Mutating a nanobody against PemK

The target is the bacterial growth inhibitor PemK: MRRGDIILCALQGDYGKPRPAVVVQTDIVNETHESITLCPLTTHLIDASLFRISILPGKQSGLKQTSQVMVDKITSQKRVKLREKIGELTIDQLKKINAALRFWQDLN

The starting binder is a nanobody, numbered sequentially along its chain rather than by an antibody scheme: QVQLQESGGGLVQAGGSLRLSCAASGTTLPIDVMGWYRQAPGKERELVASIFSTGITDYADSVKGRFTISRDNAKNTVYLQMNSLKPEDTAVYYCAVFVDDEDAPYGWKRYWGQGTQVTVSS

The predicted pose of the binder on its target:
Amino acid sequence: MRRGDIILCALQGDYGKPRPAVVVQTDIVNETHESITLCPLTTHLIDASLFRISILPGKQSGLKQTSQVMVDKITSQKRVKLREKIGELTIDQLKKINAALRFWQDLN
Amino acid sequence: QVQLQESGGGLVQAGGSLRLSCAASGTTLPIDVMGWYRQAPGKERELVASIFSTGITDYADSVKGRFTISRDNAKNTVYLQMNSLKPEDTAVYYCAVFVDDEDAPYGWKRYWGQGTQVTVSS
Repeated sequence: MRRGDIILCALQGDYGKPRPAVVVQTDIVNETHESITLCPLTTHLIDASLFRISILPGKQSGLKQTSQVMVDKITSQKRVKLREKIGELTIDQLKKINAALRFWQDLN
Repeated sequence: QVQLQESGGGLVQAGGSLRLSCAASGTTLPIDVMGWYRQAPGKERELVASIFSTGITDYADSVKGRFTISRDNAKNTVYLQMNSLKPEDTAVYYCAVFVDDEDAPYGWKRYWGQGTQVTVSS
């Protein structure tokens, strides 16, 4: 599991609605830490490019519909509750996610 | 208001096959995700497989390569083809559907079927 992976998980309890999410946690601890920090994706698109990053469908992302990474909904989940990896972000998309994270958390 | 009609369970010998189905009715709202969960005696309910309206699928590791989930969006019906069944697959299988509902706290509601027993004898 690596930063930028798109994986399926349920974020509102074990019986919550499954949805894709992006791994945003450092790779240094991804194999050993009990929880993983994620940003969920939504197909409800809004005009908020500073913290909502659009990802097109395709083989790379594994998405079937244009979706937005919701940086404003950053959360964590236990590693053992993460499900199928369906795709991954490109390097350029991950750079946009990094900028959105710096903006949302007021980091320089 | 949402009603789920499950069918296809039963008793089968190890190595056999069963096909579960679940038809959803009673809503005009979108059903984004449909799936199957199972609960063995003394254990918690666990995901078996789920499928999005877009066709994205997700499988528990224990059933990958043996089970296939599919759906018919026109009929709001989800299917689970279970091949190469093992005694460990013995459980009550529950259909679940996730209806998009903007008035719900998380933007969706989940509905459960009544469950159907699957028993795999050795």

All structures and binding outcomes described here are computed predictions, not measurements.

The first variant carries D58Y in the binder's CDR2, and its predicted affinity is far lower than that of the starting design. D58 lies against target L8 and forms a salt bridge with target R83, though it also sits near the like-charged E84. With tyrosine, no reliable complex emerges. Losing the salt bridge and adding bulk probably cost more than relieving the repulsion gains. The starting design remains the running best.

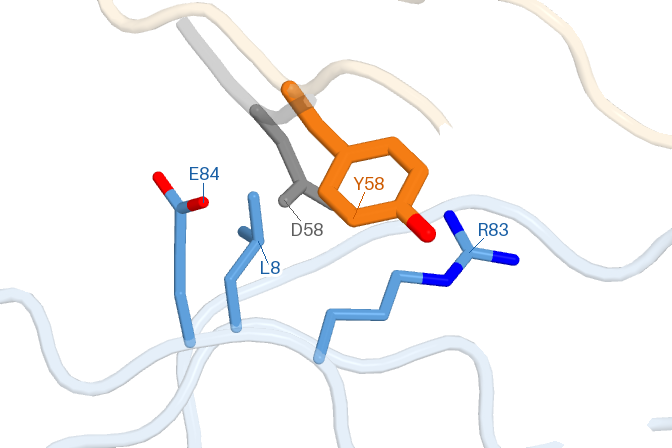
D58Y is shown near target L8, R83 and E84, with the old side chain gray, the new one orange and target residues blue. Throughout, dashed lines are the polar contacts of just the one model drawn; the discussion ignores those that don't recur across predictions.

V33Y, in CDR1, comes out far behind in the prediction. The compact valine rests on target K17 and P18, whereas the tyrosine variant cannot be placed with confidence. A likely reason is that this space suits a small hydrophobic side chain and cannot hold an aromatic ring.

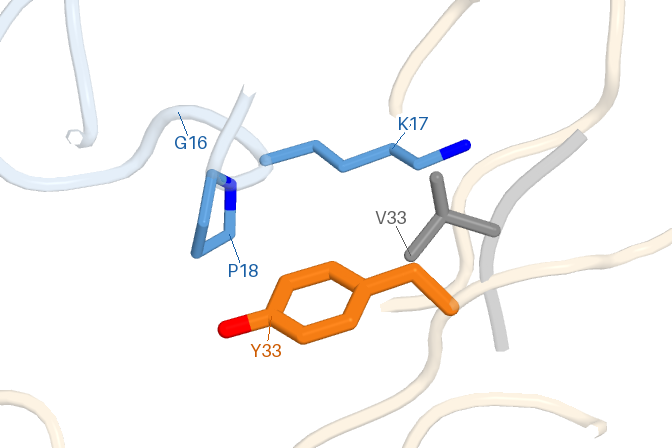
V33Y is shown beside target G16, K17 and P18.

F52R, in CDR2, is greatly inferior by the score. The phenylalanine ring covers target L8, P18 and R19, and its replacement leaves the binding mode uncertain. Arginine would bring a positive charge onto a largely nonpolar patch next to a target arginine, which plausibly explains the loss.

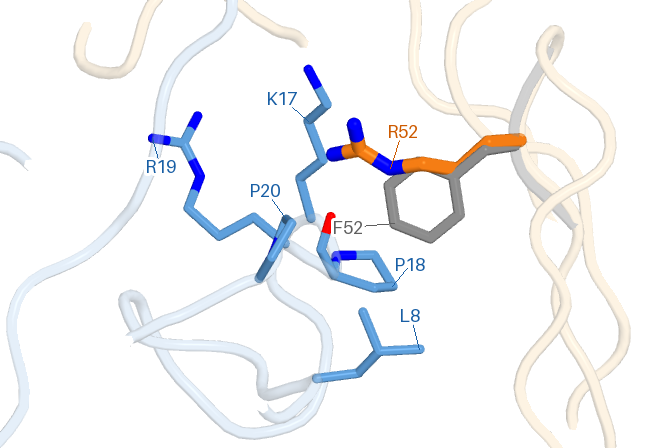
F52R is laid onto the earlier design's pose near target L8, P18 and R19.

Combining T54E in CDR2 with R110W in CDR3 gives a much lower predicted affinity. T54 touches target K64, while R110 lies along target Y15 and hydrogen bonds to its backbone. Glutamate could in principle pair with the lysine, but the variant yields no dependable structure in which to check. Either mutation could be responsible.

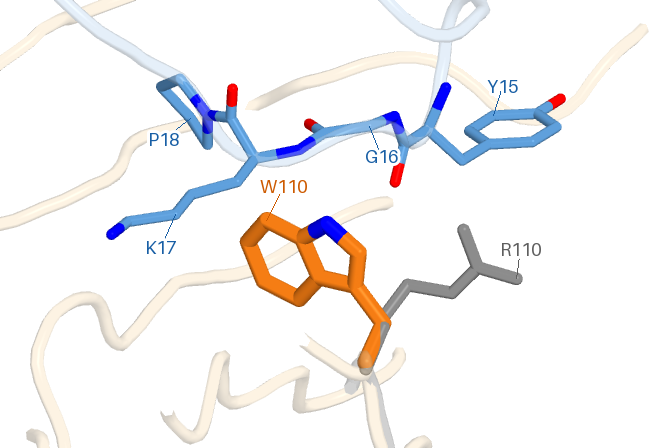
R110W is laid onto the earlier design's pose beside target Y15 to P18.

The variant with S50P in CDR2 and R110A in CDR3 falls far behind in the prediction. S50 only grazes target P18, whereas R110 holds target Y15, and the new complex is too uncertain to interpret. Alanine cannot supply arginine's side-chain hydrogen bond, and proline may distort the binder's backbone, but these effects cannot be separated.

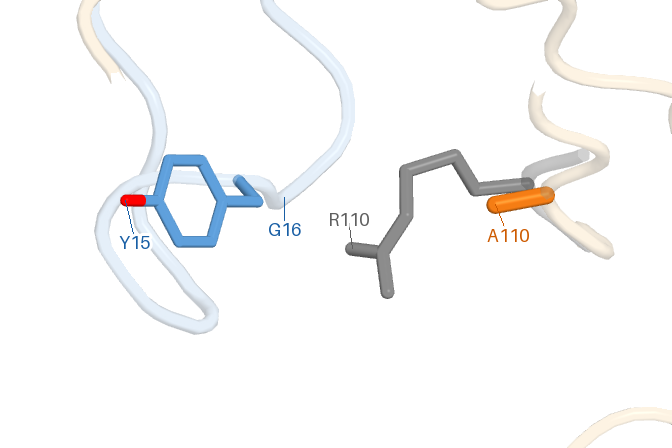
R110A is laid onto the earlier design's pose beside target Y15 and G16.

With D100W in CDR3, predicted affinity is sharply lower. D100 forms a salt bridge with target K17, and the variant finds no convincing position on the target. Tryptophan offers more surface but no negative charge, so the result suggests that charge pairing matters more than size here.

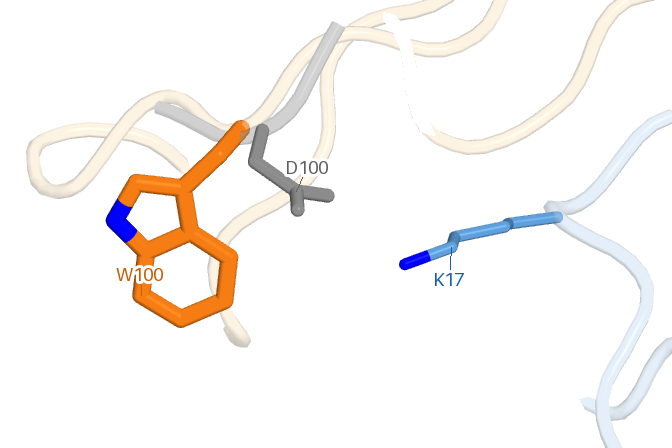
D100W is laid onto the earlier design's pose next to target K17.

F98W, also in CDR3, is inferior by the score, and by a wide margin. F98 fits against the whole target stretch of Y15, G16, K17 and P18. Tryptophan keeps the aromatic character, yet gives no trustworthy binding arrangement. Glycine lets a ring approach the backbone closely, and such a snug fit may not tolerate a larger ring system.

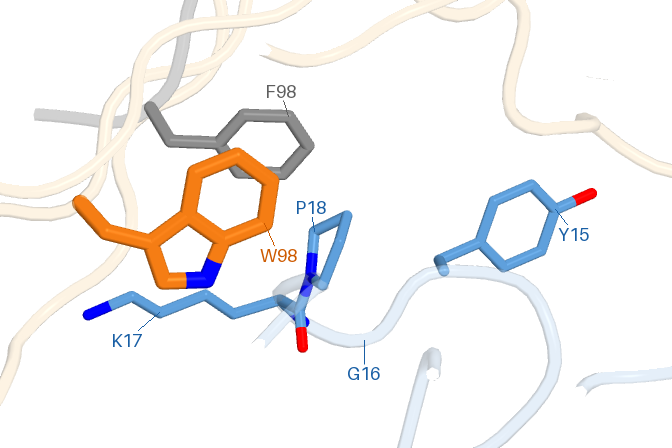
F98W is shown against target Y15, G16, K17 and P18.

The CDR3 pair W108F and R110E comes out far behind in the prediction. In the running best, W108 leans on target G16 and K17, and R110 engages the adjacent Y15. The variant's contacts cannot be established. A smaller ring and a shorter, oppositely charged side chain could each loosen the hold on this target loop. R110 has changed only alongside other mutations, so its own importance is unresolved.

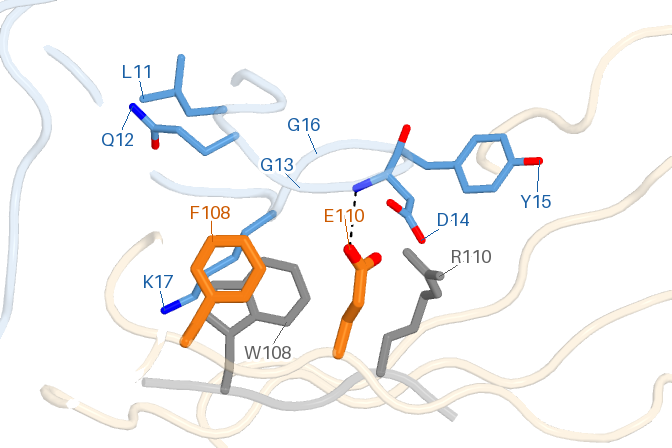
W108F and R110E are shown along the target segment from L11 to K17.

D32Y, in CDR1, lowers predicted affinity greatly. D32 both touches target K17 and forms a salt bridge with it, while the tyrosine variant has no well-defined placement. Together with D100W, this suggests that the lysine favors having both acidic partners, although the added bulk could also hurt in each case.

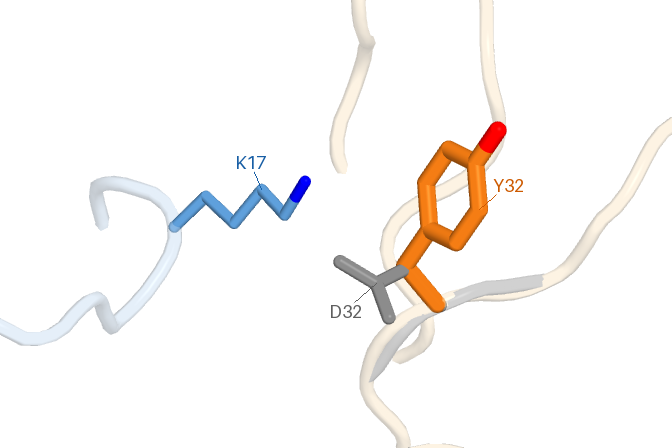
D32Y is laid onto the earlier design's pose next to target K17.

F52L in CDR2 together with D100Y in CDR3 is far inferior by the score. The variant gives up the ring that covers target L8, P18 and R19 as well as the charge that pairs with target K17, and no credible complex results. Whether leucine alone would serve at position 52 is unknown. The running best is still the starting design.

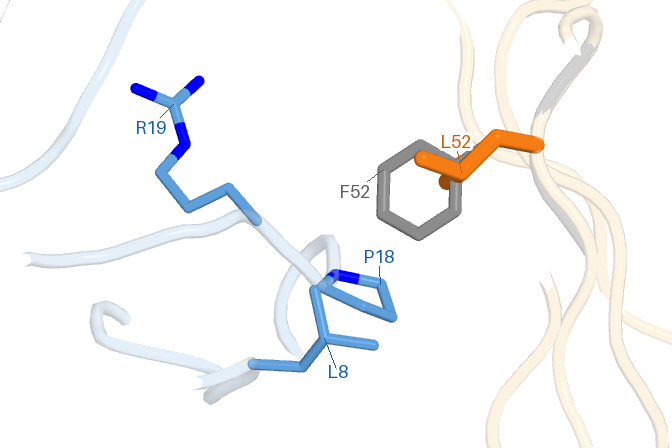
F52L is laid onto the earlier design's pose near target L8, P18 and R19.

T54Q, in CDR2, comes out ahead in the prediction. Threonine simply rests against target K64, but glutamine hydrogen bonds to the backbone of target K64 and Q65 and lies against Q65. Nearby, binder I56 gains contact with target L8 and L63. The longer side chain seems to carry its amide to backbone groups that threonine cannot reach, perhaps seating CDR2 more closely. T54Q joins the running best.

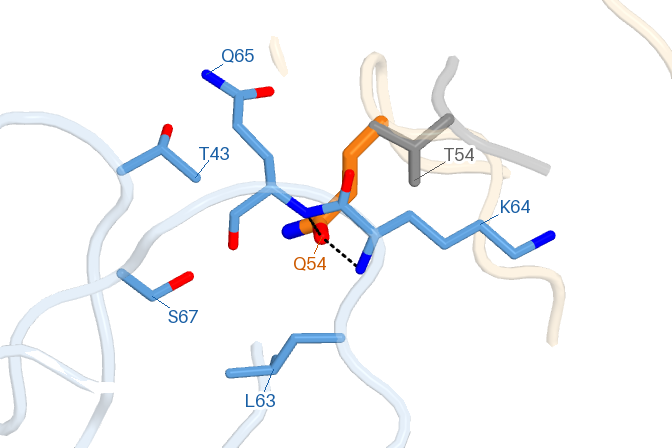
T54Q is shown with target T43, L63, K64 and Q65.

Adding I56H and T57M, both in CDR2, makes predicted affinity much lower than that of the running best. I56 contacts target L8, L63 and K64, whereas histidine contacts L8 and I86. T57 only brushes target L8, and methionine makes no lasting contact. Binder L47 also loses target R83, and binder F52 loses target P20. A polar ring may fit the hydrophobic patch poorly and shift its neighbors, though T57M could contribute. Neither mutation is kept.

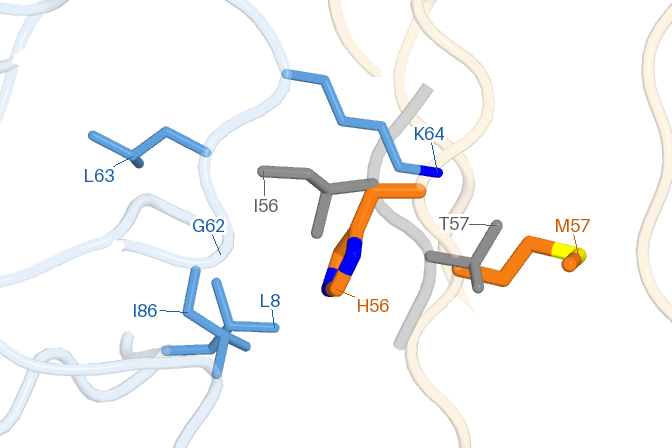
I56H and T57M are shown near target L8, L63, K64 and I86.

S50Y, in CDR2, is superior by the score. Where serine hardly reaches target P18, tyrosine sits against it, and binder Q54 gains packing contact with target K64. Aromatic rings pair well with the ring of proline, so tyrosine probably fills space that serine leaves empty. The running best now carries S50Y and T54Q.

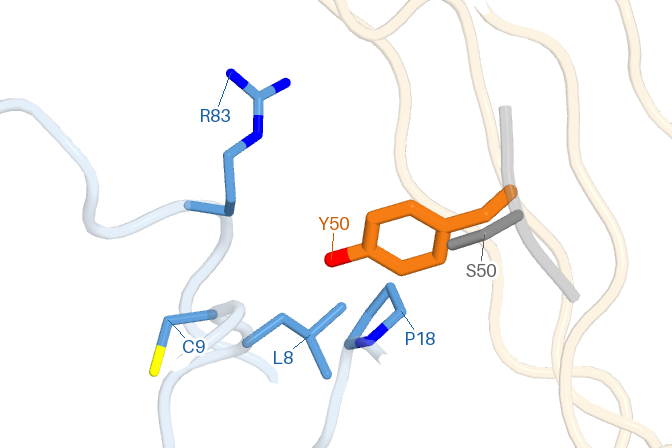
S50Y is shown among target L8, C9, P18 and R83.

I56V, in CDR2, puts the variant far behind in the prediction. In the current running best, isoleucine touches target L8 and K64, but valine keeps only K64. Binder Q54 also loses its hydrogen bonds to the backbone of target K64 and Q65. Isoleucine is just one carbon larger, and that extra reach appears to anchor CDR2 on L8 and keep the glutamine in position. I56 stays.

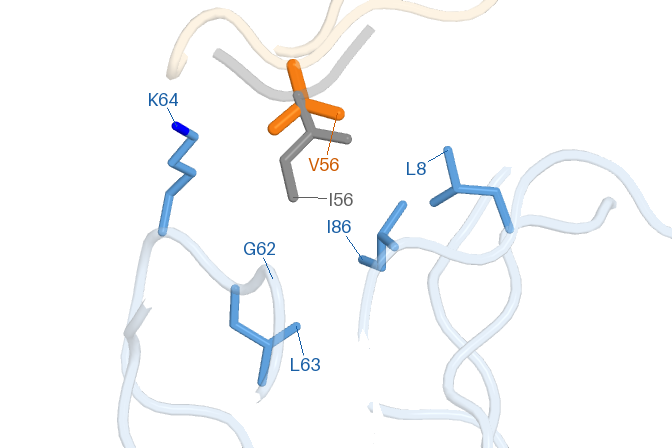
I56V is shown near target L8, L63, K64 and I86.

The reversion Q54T in CDR2, paired with A104S in CDR3, has lower predicted affinity. Threonine still touches target K64 and Q65 but lacks the hydrogen bonds to their backbone, and binder I56 loses target L8. Position 104 makes no consistent target contact as either residue. The reversion is thus the likelier cause, in agreement with the effect of T54Q alone, and the running best is unchanged.

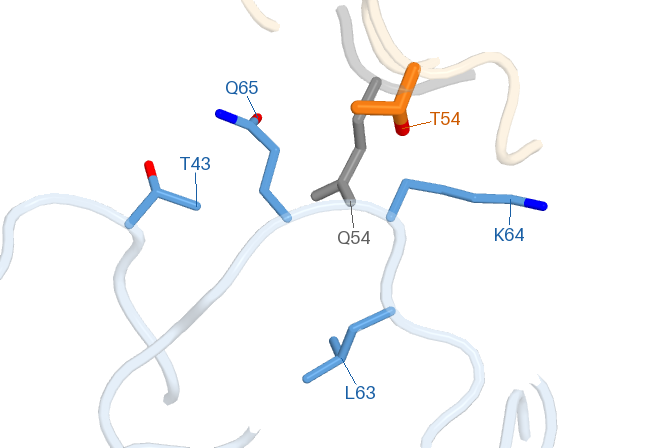
Q54T is shown with target T43, L63, K64 and Q65.

F98L, in CDR3, is heavily inferior by the score. Without the ring that spans target Y15 to P18, the binder's position becomes unreliable. Leucine is hydrophobic but smaller and not flat. Since the larger tryptophan also fares badly, this site seems to require phenylalanine's particular size and shape.

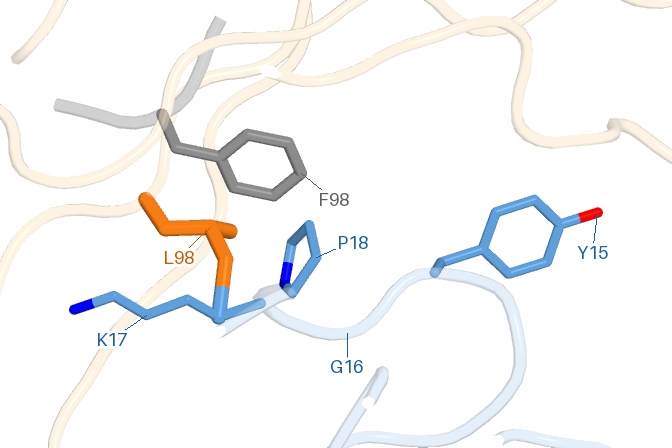
F98L is shown against target Y15, G16, K17 and P18.

With T57Y in CDR2 and Y106F in CDR3, predicted affinity is higher. Position 57 only skims target L8 before and after, and the ring at 106 meets target Q12 with or without its hydroxyl. Binder Q54 loses its packing against target K64. These contacts do not explain the gain, and neither mutation can be credited alone. Both enter the running best.

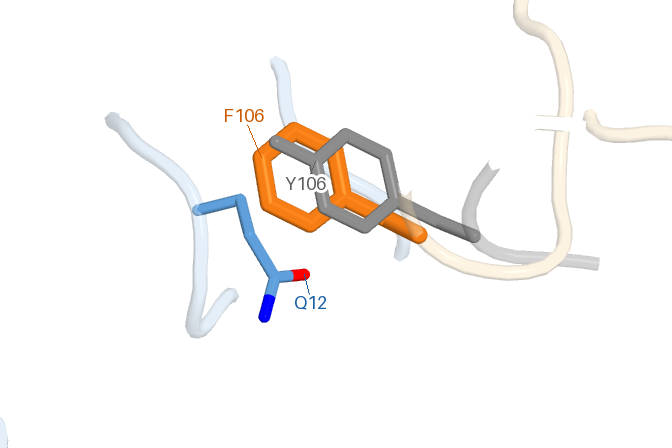
Y106F is shown beside target Q12.

Y50H and I56N, both in CDR2, come out far behind in the prediction. Histidine retains tyrosine's contact with target P18. I56, which here lies against target L8, L63 and I86, gives way to an asparagine that instead touches target K64 and hydrogen bonds to the backbone of G62. Binder F52 loses target P20 and binder Q54 loses its bond to the target K64 backbone, although binder D58 is no longer close to target E84. Lost hydrophobic packing would fit the other variants at position 56, but Y50H may share the blame. Both mutations are discarded.

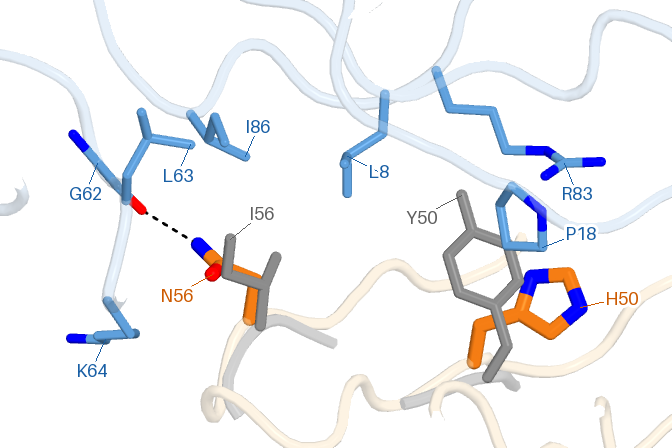
I56N and Y50H are shown with target L8, P18, G62, L63, K64 and I86.

The best design overall carries S50Y, T54Q, T57Y and Y106F. Its predicted affinity is far higher than that of the starting design, and its interface is modelled with moderate confidence.

Its sequence is: QVQLQESGGGLVQAGGSLRLSCAASGTTLPIDVMGWYRQAPGKERELVAYIFSQGIYDYADSVKGRFTISRDNAKNTVYLQMNSLKPEDTAVYYCAVFVDDEDAPFGWKRYWGQGTQVTVSS

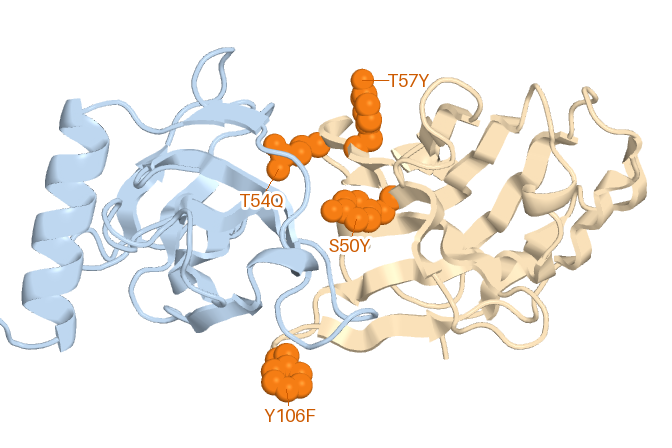
The whole final complex is shown with the target pale blue, the binder pale orange and the side chains changed by S50Y, T54Q, T57Y and Y106F as orange spheres.

The predictions favor a binder that closely wraps the PemK loop from Y15 to P18. This calls for phenylalanine at binder position 98, a compact hydrophobic residue such as valine at 33, and acidic residues at 32 and 100 to pair with target K17. Binder Y37, R45, R110 and W112 surround target Y15, and W108 covers target Q12, G16 and K17, though none of these binder residues is tested alone.

In CDR2, the predictions favor tyrosine at 50 and phenylalanine at 52 against target P18, isoleucine at 56 on target L8, L63 and I86, and aspartate at 58 opposite target R83. Glutamine at 54 adds hydrogen bonds to the backbone of target K64 and Q65. Binder Y57 and F106 are supported only as a pair.

The changes to avoid are trading salt bridges for bulky aromatics, resizing closely fitted side chains, and putting charged or polar groups on the hydrophobic patch around target L8. The predicted gains that can be explained come from lengthening small side chains to reach nearby target surface or backbone while the established contacts stay in place.